The surface covered by this antibody Fv combined a largely hydrophobic helix face, neighbouring strands and loops bearing several charged side chains. It belonged to a DUF2922 domain-containing protein from Anoxybacillus.

Target sequence: MKTLELQFVNEEGKTVRLSVDAPRDDVTQIQVANVMDVIIAANVFPSSGGDLMGKKGARLIDTTVTEWTFM

Starting Fv: VH: QVQLVQSGAEVKKPGSSVKVSCKASGGDIDDLVLSWVRQAPGQGLEYLGEVYDAIRLANYNKKFKGRVTITADKSTSTAYMELSSLRSEDTAVYYCARLSLDDRTPDPNLDYWGQGTMVTVSS VL: DVVMTQSPLSLPVTLGQPASISCRSSQSLVDSYGDNQLNWFQQRPGQSPRRLIYKASNRASGVPDRFSGSGSGTDFTLKISRVEAEDVGVYYCMQTHRGPYTFGQGTKLEIK

Folding the sequences together gives this model.
């Protein structure tokens, strides 16, 4: 399962994370950076530490779960 | 020059769902942020939410959270708004729009609006 | 949510006369850069909305100079210096400072 995690910095200098489940397979670093700039300008995602001010980073996270069930 | 063409008018019964499409043509489709706005007859405008198509991120007005789903399909350059559990007060014209959101140098010439889709909810 | 309140809601005007529409927000619309995130839209009968003013006072390209916006913080005004027949429609203020974006109730401008 893939998740794209966007990492922003708010007015208080704290990291704010937005996650996207099942991102596009073909997403590029440039597309992510550009969209994060648009998200900052749009200011539609609230943060307890103020507005989103800048980009910190992004991660593409691929999680594999191995599960054992015992009676 | 981007054009937004929406699907046709719909008549729905209470409790059902509606899915309105918004097809983008011209310009760079991958950079579009598509917003959805509705207008009940004789009433004002109401913002529903938006989709950031490049990464498939959607954000919703909490008033509609749980009932509205906004999606996008890059391969067809089409965005969709689905509203479930329809009520008579959901009767409205639904617009998709690309609104310039660059707060440093907005360019309203880059504002594009669909023609609107009338959704009528009646028993 | 940021509540936007317009007045008047109905505005009959004689051709060639000025018109003024007020918009008040429940919170300051000044962003981190010092800009007022307040927009004015015009919706002519049977048409989609069109943005006239952005950042409180900046006229969009192609909008006649008889339209002007002013105000800051929580109080904003749209003025039409000389109303023309084509100005008939409903005018909305819209804040883009905080999600969800919200509109005023609209002001219906009519020719007497």
């Amino acid at each position: 399962m893939k998740t794209l995690e966007l990492q922003f910095v708010n007015e208080e200098g704290k990291t704010v994370r937005l996650s996207v489940d099942a991102p596009r397979d073909d997403v590029t670093q440039i597309q992510v950076a550009n969209v994060m700039d648009v998200i900052i300008a749009a200011n539609v995602f609230p943060s307890s530490g103020g507005d989103l001010m800048g980009k910190k980073g992004a991660r593409l996270i691929d999680t594999t779960v191995t599960e054992w069930t015992f009676m | 020059q981007v054009q937004l063409v929406q699907s046709g008018a719909e008549v729905k019964k209470p409790g059902s769902s509606v899915k309105v499409s918004c097809k983008a043509s011209g310009g760079d489709i991958d950079d579009l942020v598509l917003s959805w706005v509705r207008q009940a007859p004789g009433q004002g405008l109401e913002y529903l939410g938006e989709v950031y198509d490049a990464i498939r991120l959607a954000n919703y007005n909490k008033k509609f959270k749980g009932r509205v789903t906004i999606t996008a399909d890059k391969s067809t350059s089409t965005a969709y708004m689905e509203l479930s559990s329809l009520r008579s007060e959901d009767t409205a014209v639904y617009y998709c729009a690309r609104l310039s959101l660059d707060d440093r140098t907005p360019d309203p010439n880059l504002d594009y609006w669909g023609q609107g889709t009338m959704v009528t909810v009646s028993s | 949510d940021v509540v936007m309140t317009q007045s008047p809601l109905s505005l009959p005007v004689t051709l060639g006369q000025p018109a003024s529409i007020s918009c008040r927000s429940s919170q300051s619309l000044v962003d981190s850069y010092g800009d007022n995130q307040l927009n004015w839209f015009q919706q002519r009968p049977g048409q989609s909305p069109r943005r006239l003013i952005y950042k409180a006072s900046n006229r969009a390209s192609g909008v006649p100079d008889r339209f002007s916006g002013s105000g800051s913080g929580t109080d904003f005004t749209l003025k039409i210096s000389r109303v023309e027949a084509e100005d008939v429609g409903v005018y909305y203020c819209m804040q883009t400072h905080r999600g969800p974006y919200t509109f005023g109730q609209g002001t219906k401008l009519e020719i007497k």

All structures and binding effects described here were predicted by computer, and none was measured at the bench. Binder residues carry H: for the heavy chain or L: for the light chain, while target residues have no prefix. Numbering runs sequentially along each chain instead of following an antibody scheme. Each candidate was built from, and compared with, the best design so far, called the baseline.

The first candidate carried L:Tyr101→Trp in CDR-L3. The tyrosine had hydrogen-bonded to the backbone of Ala42 and rested against Ala42 and Val44. The modelled interaction got weaker. No reliable binding arrangement emerged, so the missing hydroxyl and added bulk were only possible causes.

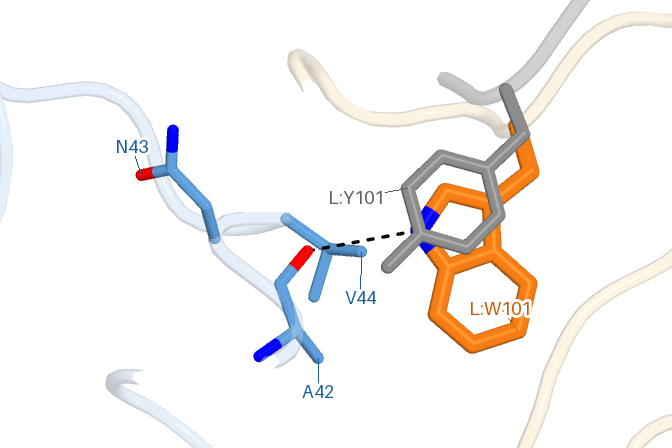
L:Tyr101→Trp beside Ala42, Asn43 and Val44, with the old side chain gray, the new one orange and target residues blue. Only one of the repeated predictions is pictured each time, with dashes for its possible hydrogen bonds; the text counts only contacts that most of the models share.

H:Pro108→Ile changed a CDR-H3 residue that had no consistent contact with the target. This candidate outperformed the baseline by a wide margin in silico and replaced it. The isoleucine lay against Ala41 and Ala42, while H:Leu101 shifted from Ala42 to Asp37 and Val38. A branched hydrophobic side chain probably covered these small helix residues better than proline could.

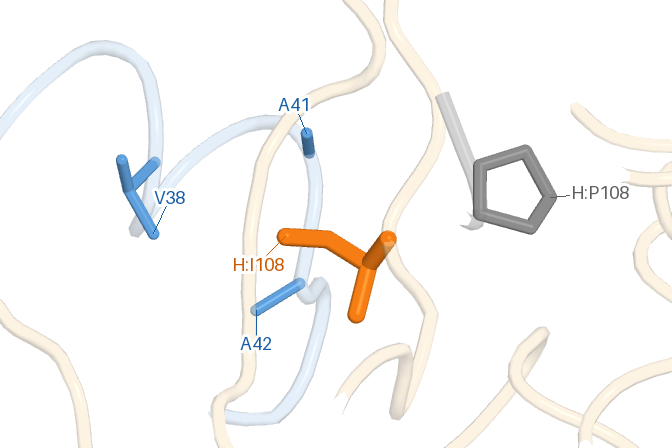
H:Pro108→Ile near Val38, Ala41 and Ala42, with the old binder superimposed on the new pose.

In CDR-H2, H:Glu50→Asn replaced a glutamate that only grazed Val44. The modelled interaction became much weaker. Asparagine found no lasting contact, and H:Arg56 lost its hydrogen bond to the Ala22 backbone. The glutamate may have supported the loop's shape, since its direct contact hardly explained so large an effect.

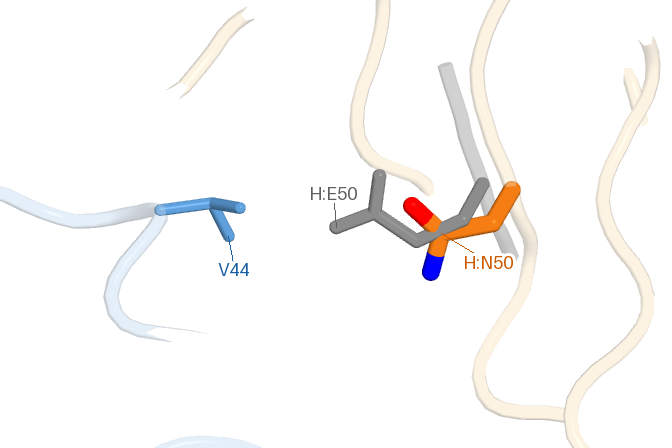
H:Glu50→Asn shown with Val44.

H:Tyr52→Ile and H:Arg56→Tyr came together in the same loop. H:Tyr52 had covered Val35, Val38, Ile39 and Phe45, while H:Arg56 had bonded to the Ala22 backbone and leaned on Arg24. In silico, the pair greatly underperformed the baseline. Isoleucine retained only Val35 and Ile39, and the new tyrosine only Arg24. CDR-H3 also lost helix contacts, although the H:Ala54 backbone gained a hydrogen bond to Arg24. Poorer hydrophobic coverage was a plausible cause, but the two replacements were not separated.

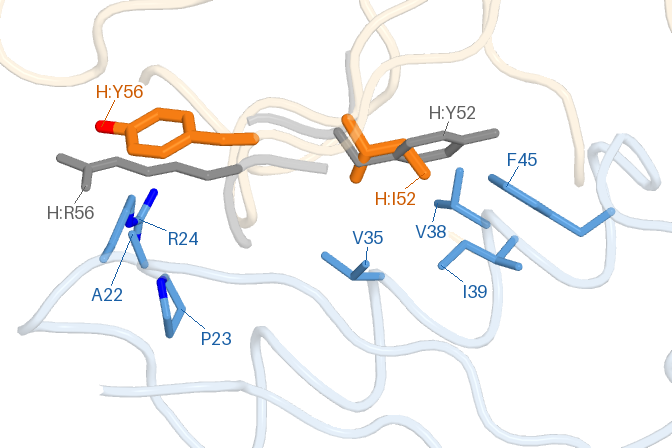
H:Tyr52→Ile and H:Arg56→Tyr with Ala22, Arg24, Val35, Val38, Ile39 and Phe45.

H:Ala54→Gly removed the methyl group from a residue lightly touching Arg24, Val27, Gln31 and Val35. The result was a weaker modelled interaction. Glycine brushed only Arg24 and Val27, suggesting that the methyl had filled a small space or restrained the loop.

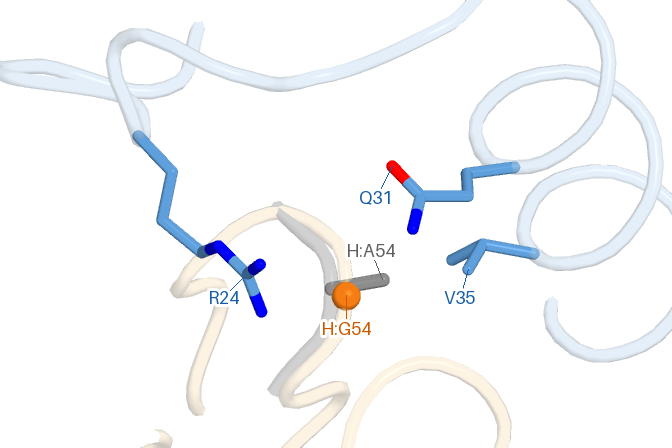
H:Ala54→Gly near Arg24, Gln31 and Val35.

Another candidate combined H:Glu50→Asp, at the edge of Val44, with H:Ala54→Tyr, where alanine made those same light contacts. It underperformed heavily in silico. The binder could not be placed with confidence, leaving it unclear whether the shorter acid, the bulky ring or both were responsible.

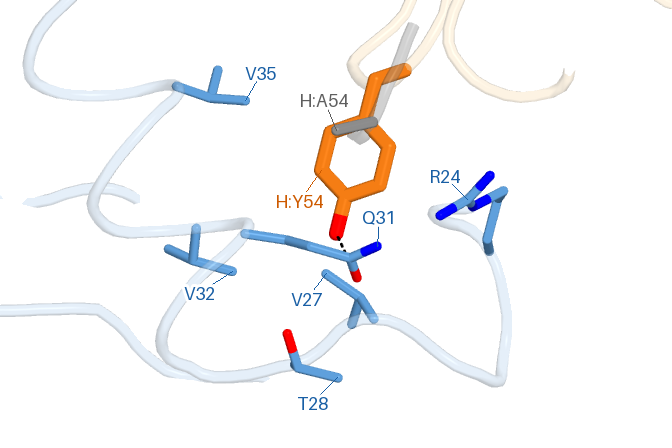
H:Ala54→Tyr with Arg24, Val27, Gln31 and Val35 among the surrounding residues.

H:Asp103→Lys in CDR-H3 was paired with L:His97→Arg in CDR-L3. The aspartate had lacked a regular partner, and the histidine had made a backbone hydrogen bond to Asn43. The modelled interaction got stronger, and both replacements entered the baseline. Lysine formed a hydrogen bond with Asn34 and a salt bridge with Asp37, while arginine bridged to Asp51. L:Thr96 now supplied a backbone bond to Asn43, and L:Tyr33 met Met53. Matching positive charges to the target's acids probably helped, though neither replacement could be credited alone.

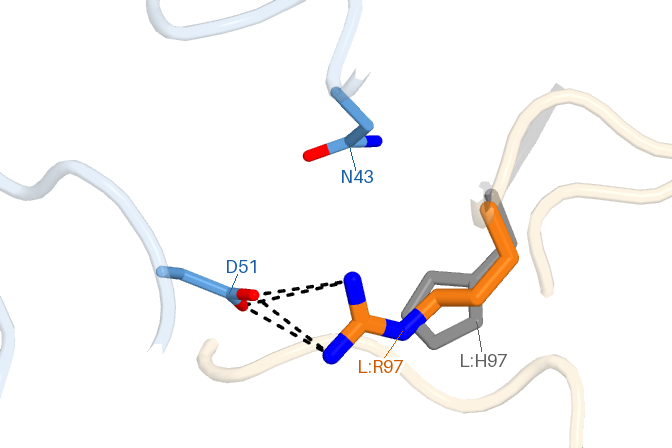
L:His97→Arg with Asn43 and Asp51.

Next came H:Val33→Thr in CDR-H1 with H:Ala54→Arg. The valine had skimmed Val38, and the alanine by now sat against Gln31. A much weaker modelled interaction followed. Threonine held no stable contact. Arginine reached Gln31 and, like framework residue H:Lys74, formed a salt bridge with Asp26, but it also pressed against the positive Arg24. Repulsion, crowding or threonine's polarity may have outweighed the new bridges.

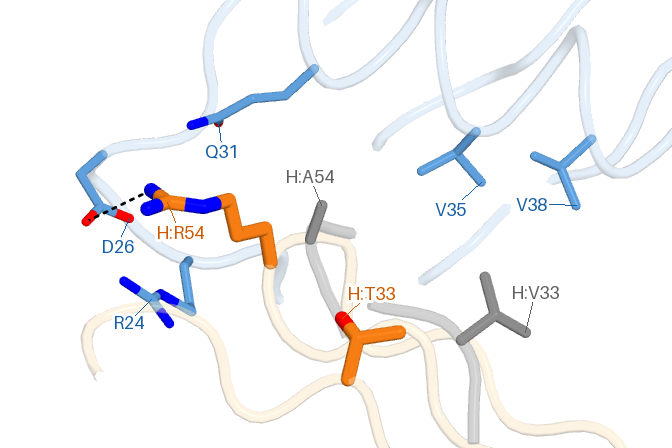
H:Ala54→Arg and H:Val33→Thr with Arg24, Asp26, Gln31, Val35 and Val38.

H:Ile55→Val and L:Gly99→Thr altered an isoleucine touching Leu4 and Val35 and a glycine bonded backbone to backbone with Asn43. This combination underperformed in silico. Valine kept both contacts and added Val32, and H:Asp53 gained a salt bridge to Arg24. Threonine touched Val44, but the Asn43 bond disappeared, as did the packing of L:Tyr101 against Ala42. That pointed to a disturbed CDR-L3 without excluding a cost from the valine.

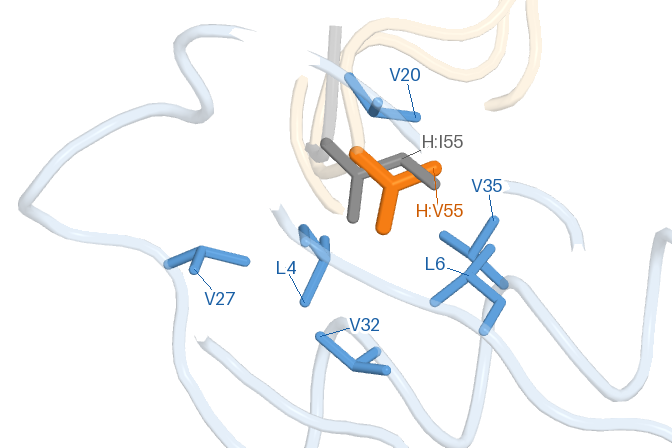
H:Ile55→Val among Leu4, Leu6, Val20, Val27, Val32 and Val35.

L:Arg98→Gln replaced a residue that formed a salt bridge with Asp51. The modelled interaction was essentially unchanged, and the baseline stayed. Glutamine merely brushed Asn43. The bridge seemed dispensable, perhaps because neighbouring L:Arg97 already engaged the same acid.

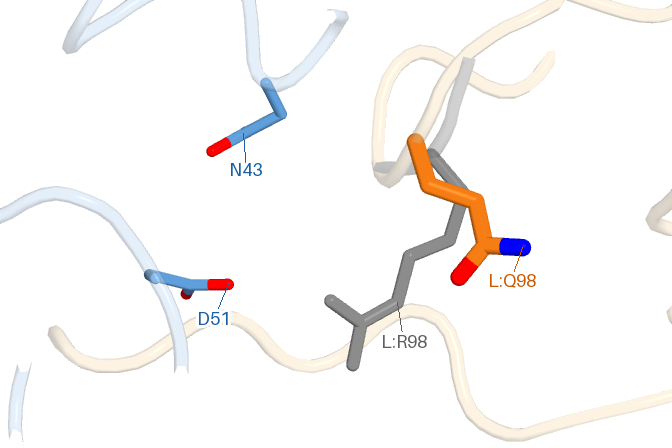
L:Arg98→Gln with Asn43 and Asp51.

H:Arg56→Ala was tested with H:Ile108→Phe. The arginine had contacted Ala22 and Arg24, and the isoleucine Ala41 and Ala42. Together the replacements weakened the modelled interaction. Alanine only grazed Val20 and Arg24, whereas phenylalanine added Val38 and H:Asp53 gained a backbone bond to Arg24. However, H:Lys103 lost Asn34 and Asp37, and L:Tyr33 lost Met53. The larger ring may have displaced CDR-H3, although its effect was not isolated.

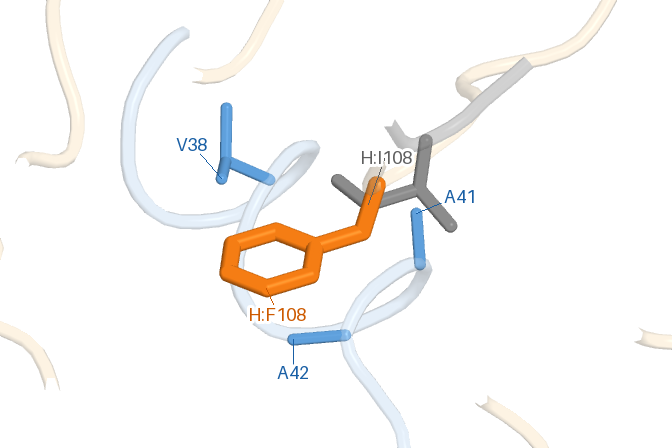
H:Ile108→Phe beside Val38, Ala41 and Ala42.

H:Arg56→Leu changed only the arginine that bonded to the Ala22 backbone and lay along Arg24. This candidate roughly matched the baseline in silico and was not adopted. Leucine preserved the Arg24 contact without the hydrogen bond, suggesting that a long nonpolar side chain could serve about as well here.

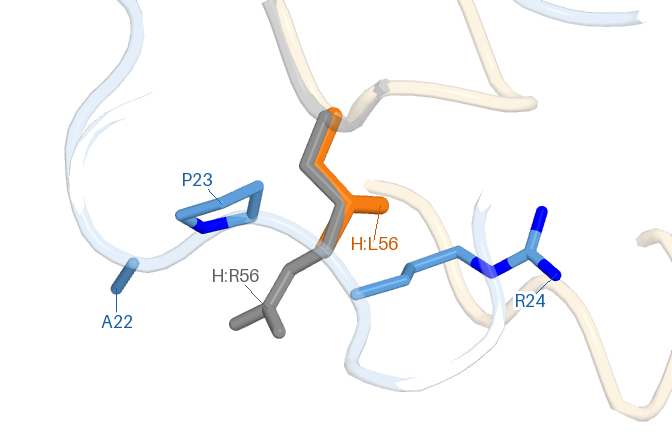
H:Arg56→Leu near Ala22, Pro23 and Arg24.

H:Tyr52→Trp enlarged a ring that, in this baseline, touched Val35, Ile39 and Phe45. The modelled interaction got weaker. Tryptophan kept those partners and added Val38, so the contacts did not explain the decline. Tyrosine's shape may simply have fitted better.

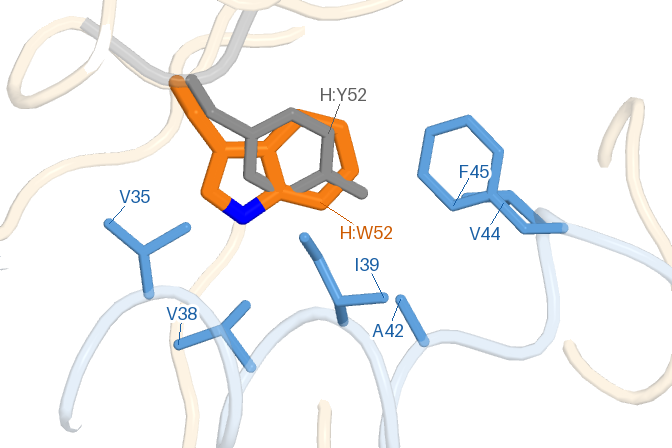
H:Tyr52→Trp with Val35, Val38, Ile39, Ala42, Val44 and Phe45.

H:Ala54→Tyr was then combined with H:Lys103→His. Alanine had rested on Gln31, while lysine had engaged Asn34 and Asp37. In silico, the candidate underperformed the baseline. Tyrosine still met Gln31, but histidine scarcely reached Asp37, and H:Leu101 lost Val38. Losing the lysine's polar bonds probably contributed, and the tyrosine may have carried its own cost.

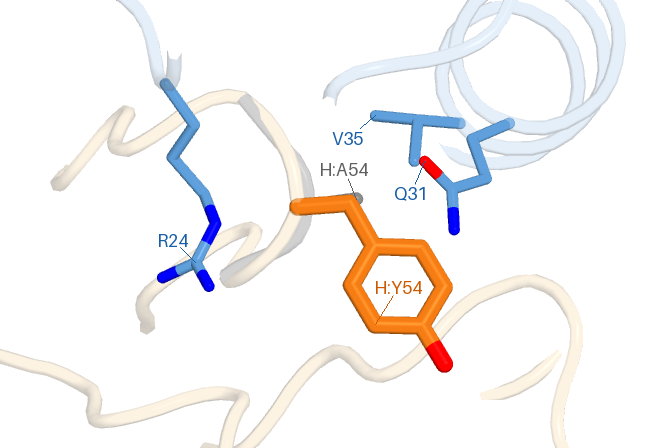
H:Ala54→Tyr near Arg24, Gln31 and Val35.

H:Asp53→Pro replaced a CDR-H2 residue in marginal contact with Arg24. The modelled interaction grew stronger, making this the new baseline. The proline backbone accepted a hydrogen bond from Arg24, which also gained a salt bridge with H:Asp30. H:Val33 settled against Val38, while H:Ile108 lost Ala41. Proline restricts backbone motion and may have held the loop in a suitable shape.

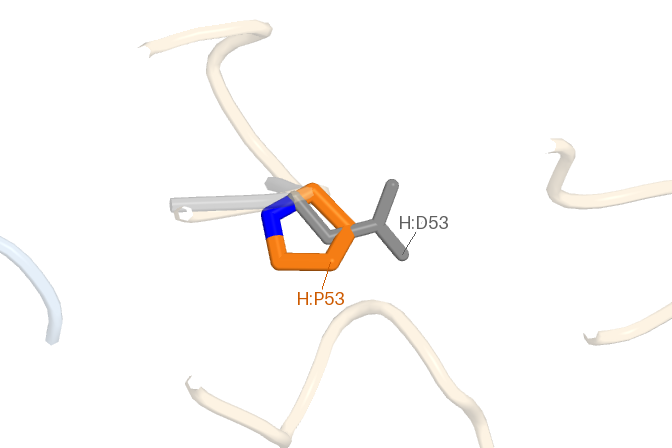
H:Asp53→Pro, with no target residue close enough to be drawn.

In CDR-L1, L:Ser32→Met changed a serine that touched Glu11 and hydrogen-bonded to Asp51. Performance in silico stayed about level, so serine was retained. Methionine lay against Glu11, Asp51 and Met53, but the hydrogen bond vanished and L:Tyr33 lost Met53. Gains and losses apparently cancelled.

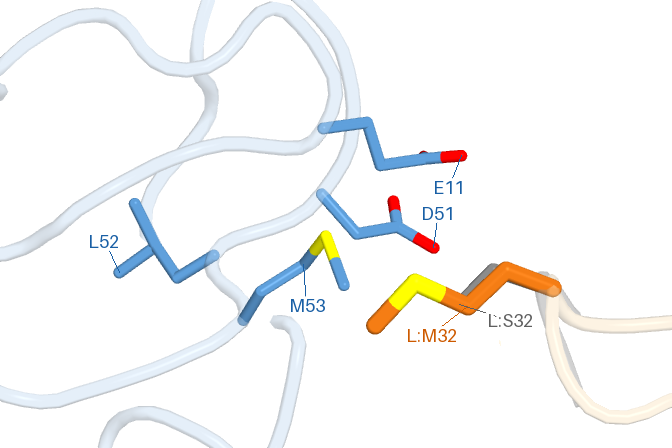
L:Ser32→Met with Glu11, Asp51, Leu52 and Met53.

The best design overall carried H:Asp53→Pro, H:Asp103→Lys, H:Pro108→Ile and L:His97→Arg. It far outperformed the starting Fv in silico, and its interface was predicted with confidence.

Final Fv: VH: QVQLVQSGAEVKKPGSSVKVSCKASGGDIDDLVLSWVRQAPGQGLEYLGEVYPAIRLANYNKKFKGRVTITADKSTSTAYMELSSLRSEDTAVYYCARLSLDKRTPDINLDYWGQGTMVTVSS VL: DVVMTQSPLSLPVTLGQPASISCRSSQSLVDSYGDNQLNWFQQRPGQSPRRLIYKASNRASGVPDRFSGSGSGTDFTLKISRVEAEDVGVYYCMQTRRGPYTFGQGTKLEIK

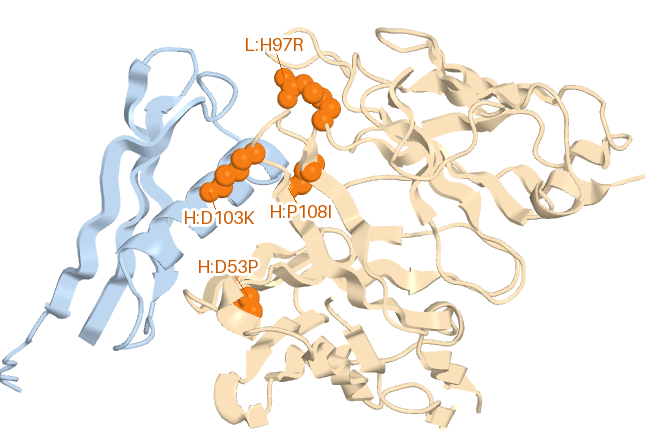
The final complex, with the target pale blue, the binder pale orange and side chains differing from the start as orange spheres.

For this target, the predictions favored a closely fitted hydrophobic centre. H:Tyr52 covered Val35, Ile39 and Phe45, flanked by H:Ile55 and H:Leu57, while the aliphatic H:Leu101 and H:Ile108 lay along the helix. Around that centre, they favored positive side chains at H:103 and L:97, tested together, facing Asp37 and Asp51. They also favored proline at H:53 near Arg24, and a CDR-L3 that kept the hydrogen bonds of L:Gly99 and L:Tyr101 to the target backbone.

H:56, L:32 and L:98 each tolerated a replacement without predicted benefit. The predictions argued against changing H:Glu50 or the small H:Ala54, placing tryptophan at H:52 or L:101, and giving up the lysine's salt bridge to Asp37. Extra contacts from a larger side chain did not by themselves make the modelled interaction stronger.